# Substitutions in a nanobody against a DUF7793 protein

The target is a DUF7793 domain-containing protein from Flavobacteriaceae: MDYDYENKYAGYKLRDRILYITFKKSLNITYDVARKLVQDRLRFQSFSNFDVICDISDVKSIQSEARTYLSTYGSNLLANVALVSTNATVYTMALFYIRINNPKAPTRLFKSINEAIDYIKSIKKL

The starting nanobody, numbered sequentially: QWQLVESGGGLVQAGGSLRLSCTASGFISSLDLMGWYRQTAGNEREWVALIDDGGITFYADSVKGRFTISRDNAKNTVYLQMNSLKPEDTAVYYCTADRSTGGGSGYDQYWGQGTPVTVSS

All structures and outcomes here are computed, not measured, and real binding may differ.

## L50P, I56V, G104L and G106E

In the starting design, the initial reference, CDR2's L50 lies against target F96 and I100, and I56 against target T89. CDR3's G104 and G106 skim the target's R108–F110 strand. Are these substitutions likely to harm binding?

Prediction: Yes, severely. No reliable binding position emerges. Proline may distort the binder's backbone, though its effect is not isolated.

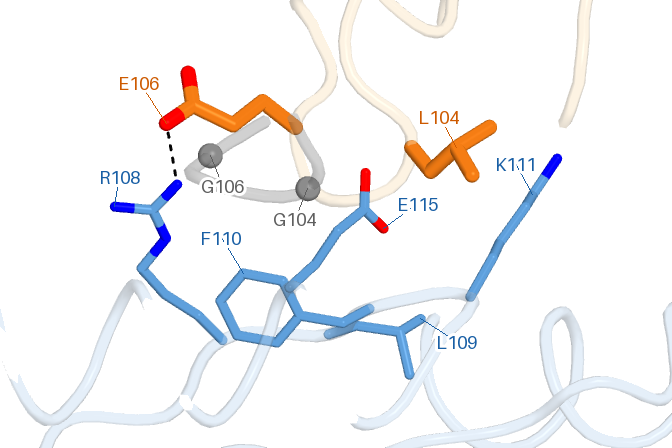
G104L and G106E near target R108–F110, with old side chains gray, new ones orange and target residues blue. Each close-up shows one of several predicted models, with close polar atoms joined by dashes; the text follows the consensus of the predictions, so the two can differ.

## L50W and F58M

Binder L50 and F58 both touch target F96, and F58 also meets target T92. How do these substitutions alter the interaction?

Prediction: It is greatly diminished, and the binder's placement becomes uncertain. Tryptophan may be too bulky for the space beside these helical residues.

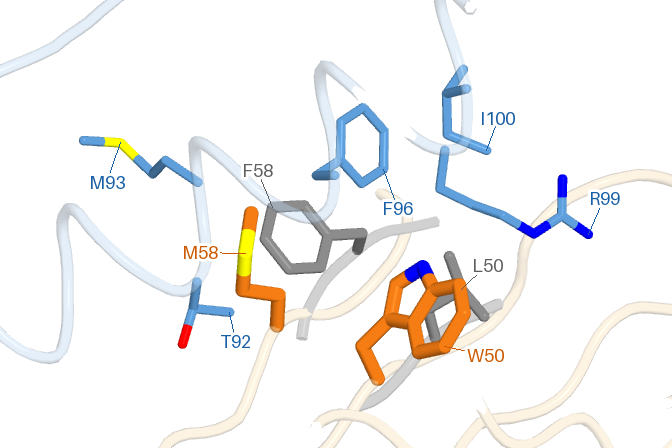
L50W and F58M near target T92, F96 and I100.

## I56Q and G104M

Binder I56 rests on target T89, while G104 grazes the target strand. What is the verdict on this pair?

Prediction: Detrimental. The mutant has no dependable pose, so contacts cannot explain the decline.

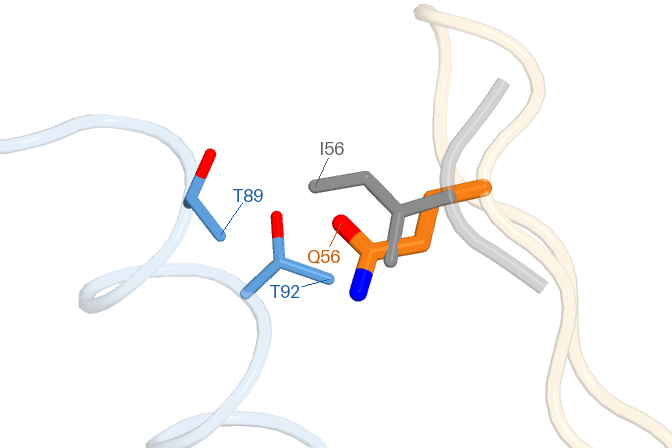
I56Q beside target T89 and T92.

## F58K and S105G

Binder F58 covers target T92 and F96, and CDR3's S105 brushes target R108 and F110. Is this mutant likely to bind less well?

Prediction: No, it likely binds better and becomes the reference. The binder shifts, with K58 lying against target F96 and I100, presumably through its hydrocarbon stem, while G105 stays peripheral. Binder L33 and I56 gain contact with F96, and framework Y37 hydrogen-bonds to the target's R99 backbone. These gains may outweigh a lost hydrogen bond between binder D52 and target T92.

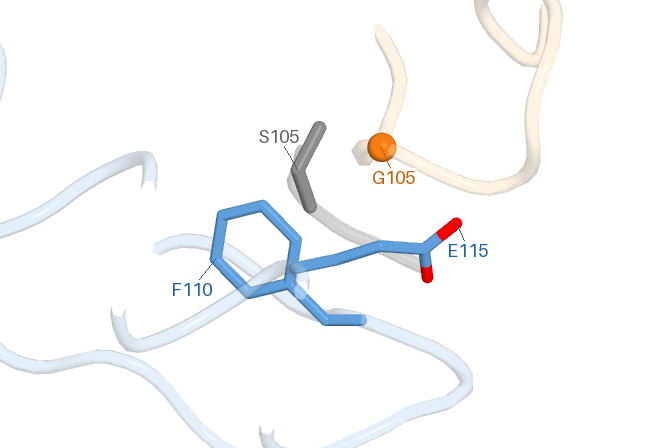
S105G near target F110 and E115, with the binders superimposed.

## D52S, T57K, G104Y and Q109R

Binder D52 touches target T92 and F96, and Q109 touches target R99. Binder T57 has no steady partner, and G104 scarcely reaches target F110, K111 and E115. How does the interaction change?

Prediction: It is enhanced, and all four substitutions carry forward. Y104 now meets target D118, Y119 and S122, added surface that plausibly drives the gain. S52 keeps the F96 contact, K57 stays free, and R109 remains against R99 despite their shared positive charge.

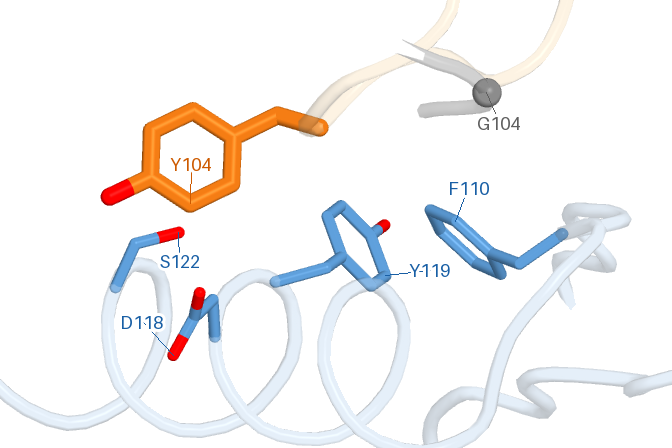
G104Y near target D118, Y119 and S122, with the binders superimposed.

## D32E, D98L, G106A and R109P

CDR1's D32 touches target L95. In CDR3, D98 forms a salt bridge with target R99, R109 lies against that same arginine, and G106 makes only glancing contact. What is the verdict?

Prediction: Strongly detrimental, with no settled pose. Losing the salt bridge is a plausible cause, as is proline's constraint on the backbone.

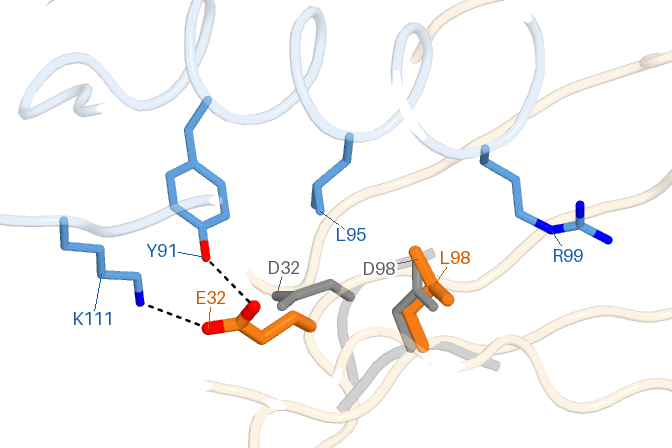
D32E and D98L near target L95 and R99.

## L33D, S52N, K58R and Y107L

Binder L33, S52 and K58 all contact target F96. Binder Y107 rests on target L95 and L109 and makes a backbone hydrogen bond with target R108. Are these substitutions likely to be harmful?

Prediction: Yes, very. The binder cannot be placed reliably. Aspartate at 33 would bring a charge against hydrophobic side chains, which is probably costly.

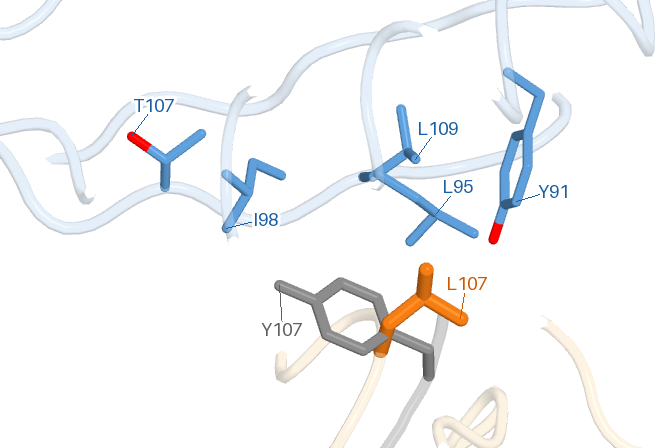
Y107L near target L95 and L109, overlaid on the reference pose.

## L50V and I56M

Binder L50 now spans target F96, R99 and I100, while I56 touches only F96. How does this pair affect the interaction?

Prediction: It is diminished. In a shifted pose, M56 reaches target T92, M93 and F96, but V50 retains only F96, and binder Y37 and T96 lose their hydrogen bonds to R99. Methionine's extra reach apparently fails to offset these losses.

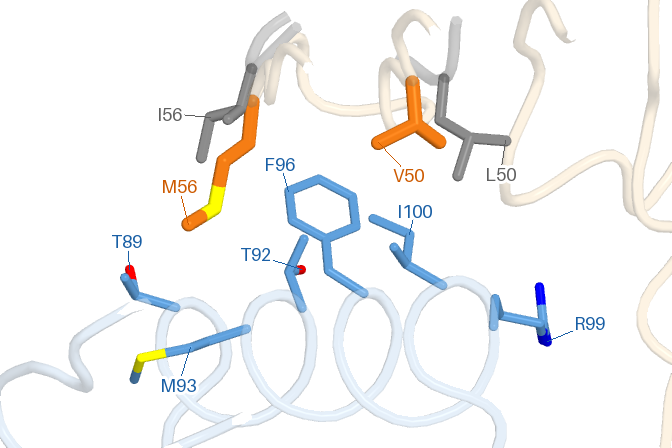
I56M and L50V near target T92, M93, F96 and I100.

## L33V, S52R, Y104L and Y107L

Binder L33 and S52 adjoin target F96. Binder Y104 meets the patch around target Y119, and Y107 meets target L95 and L109. What is the verdict on this mutant?

Prediction: Highly detrimental, leaving no convincing arrangement. Removing both rings may weaken CDR3's packing, and arginine may crowd position 52.

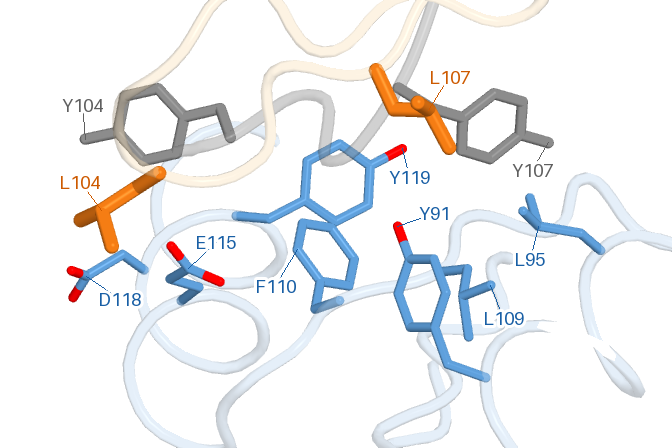
Y107L and Y104L near target L95, L109 and Y119, overlaid on the reference pose.

## L50I and G106V

Binder L50 sits against target F96, R99 and I100, and G106 lightly touches target Y91 and the strand. Is this pair likely to harm binding?

Prediction: Yes, greatly, and the pose becomes uncertain. Both new side chains branch next to the backbone, which may spoil the fit at 50 or restrict a loop that relies on glycine's flexibility.

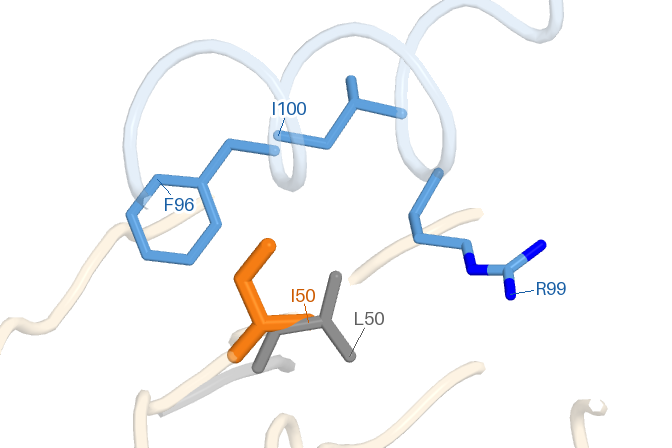
L50I beside target F96, R99 and I100.

## L33F and L50K

Between them, these binder leucines cover target L95, F96, R99 and I100. How does replacing them alter the interaction?

Prediction: It is sharply diminished, with no trustworthy placement. Lysine may be repelled by R99, and phenylalanine may be too large for position 33.

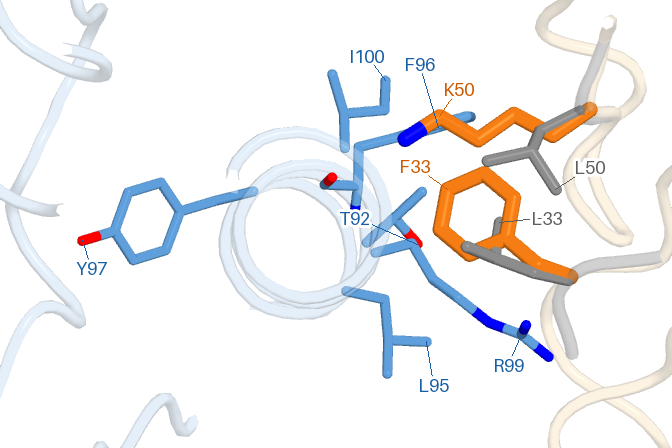
L33F and L50K near target L95, F96 and R99, overlaid on the reference pose.

## L33I and K58I

Binder L33 touches target L95 and F96, and K58 touches target F96 and I100. What is the verdict on two isoleucines?

Prediction: Beneficial, making this mutant the reference. Both keep those partners, and I33 adds target R99. As the pose shifts, binder D32 forms a salt bridge with R99, and I56 gains target T89 and T92. Isoleucine probably suits the hydrophobic patch better than lysine, though neither substitution is tested alone.

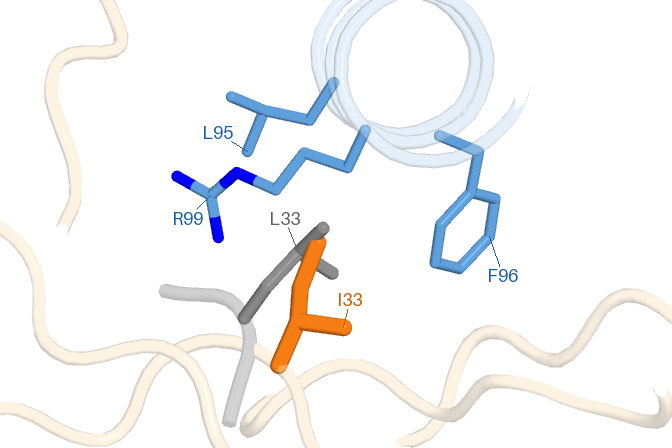
L33I beside target L95, F96 and R99.

## D32S and L50V

Binder D32 pairs its charge with target R99, and L50 rests on target F96 and I100. Are these smaller side chains likely to be harmful?

Prediction: Yes, markedly. S32 offers R99 a hydrogen bond in place of the salt bridge, while V50 keeps both partners. The lost charge may matter, although valine also appears in an earlier unfavorable mutant and could contribute.

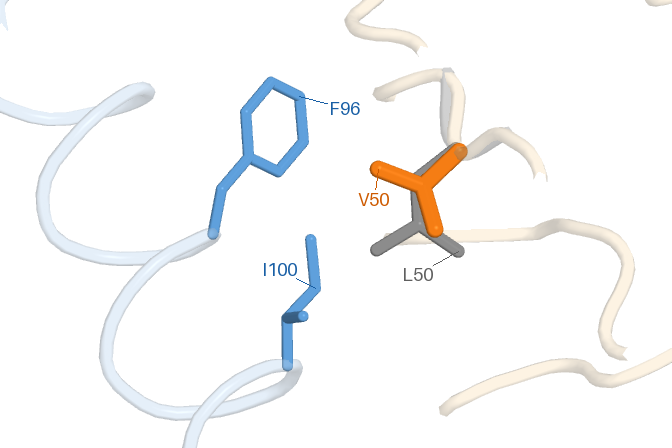
L50V beside target F96 and I100.

## I33D, I58M, G106R and Y107L

Binder I33 contacts target L95, F96 and R99, and I58 contacts target F96 and I100. Binder Y107 leans on R99, which G106 just brushes. How does the interaction respond?

Prediction: It is greatly diminished, and no clear pose remains. Aspartate again seems ill suited to hydrophobic neighbors, and arginine at 106 may repel R99.

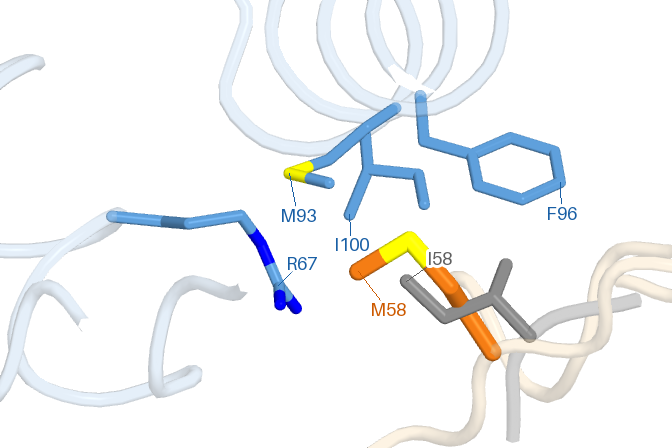
I58M near target M93, F96 and I100.

## I56L, I58M, D98N and R109V

Binder I56 and I58 share target F96. Binder D98 makes a salt bridge with target R99, whose backbone accepts a hydrogen bond from binder R109. What is the verdict here?

Prediction: Strongly detrimental. L56 and M58 still touch F96, N98 hydrogen-bonds to R99, and V109 merely lies against it. The salt bridges from both 32 and 98 disappear, which probably explains much of the decline.

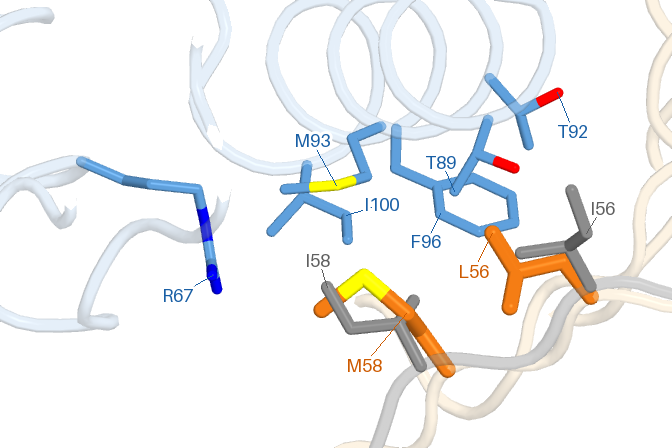
I56L and I58M near target T92, M93, F96 and I100.

## I51L, S52G, I58P and Y104D

Binder I51 and S52 graze target F96, while I58 rests on it and target I100. Binder Y104 lies against target R108, F110 and Y119, with a backbone-to-backbone hydrogen bond to target L109. Are these substitutions likely to harm binding?

Prediction: Yes, severely. Most contacts persist, and D104 gains a salt bridge with R108, but it loses Y119, and binder I33 loses target L95. The missing ring or strain from proline may be responsible, though contacts alone hardly explain so large a drop.

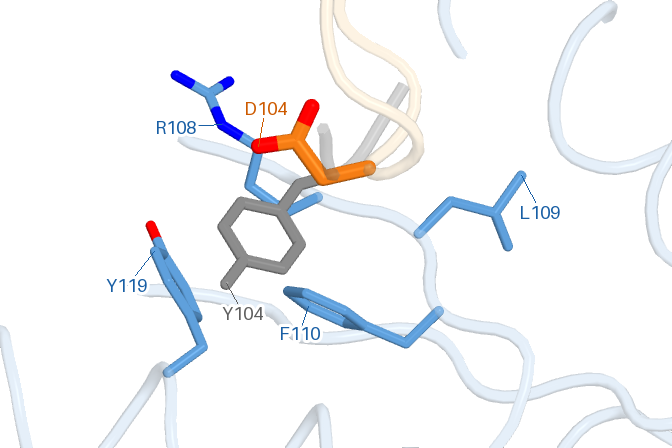
Y104D near target R108, L109, F110 and Y119.

## What the target asks of a binder

The best design carries L33I, D52S, T57K, F58I, G104Y, S105G and Q109R. It has a confidently modelled interface and is predicted to bind far better than the start.

Its sequence is: QWQLVESGGGLVQAGGSLRLSCTASGFISSLDIMGWYRQTAGNEREWVALISDGGIKIYADSVKGRFTISRDNAKNTVYLQMNSLKPEDTAVYYCTADRSTGGYGGYDRYWGQGTPVTVSS

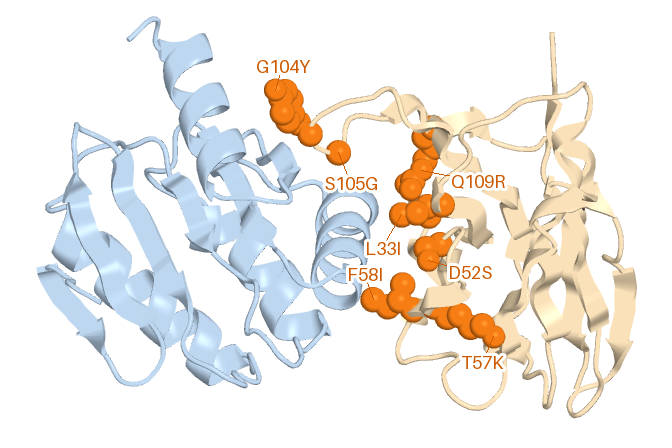
The final complex, with target pale blue, binder pale orange and side chains that differ from the start as orange spheres.

The predictions favor aliphatic side chains over the target's helical face around L95, F96 and I100: isoleucine at binder positions 33, 56 and 58, and leucine at 50, supported by framework W47. They also favor surrounding target R99, with binder D32 and D98 matching its charge, Y107 against it, and Y37 and R109 hydrogen-bonding to its backbone. Tyrosine at binder position 104 extends the interface to target R108, F110 and Y119.

They disfavor replacing binder L50, even conservatively, neutralizing D32 or D98, placing aspartate at 33, exchanging Y104 or Y107 for smaller residues, enlarging G106, and introducing proline at the interface. Because every mutant combines substitutions, these preferences for single positions remain inferences.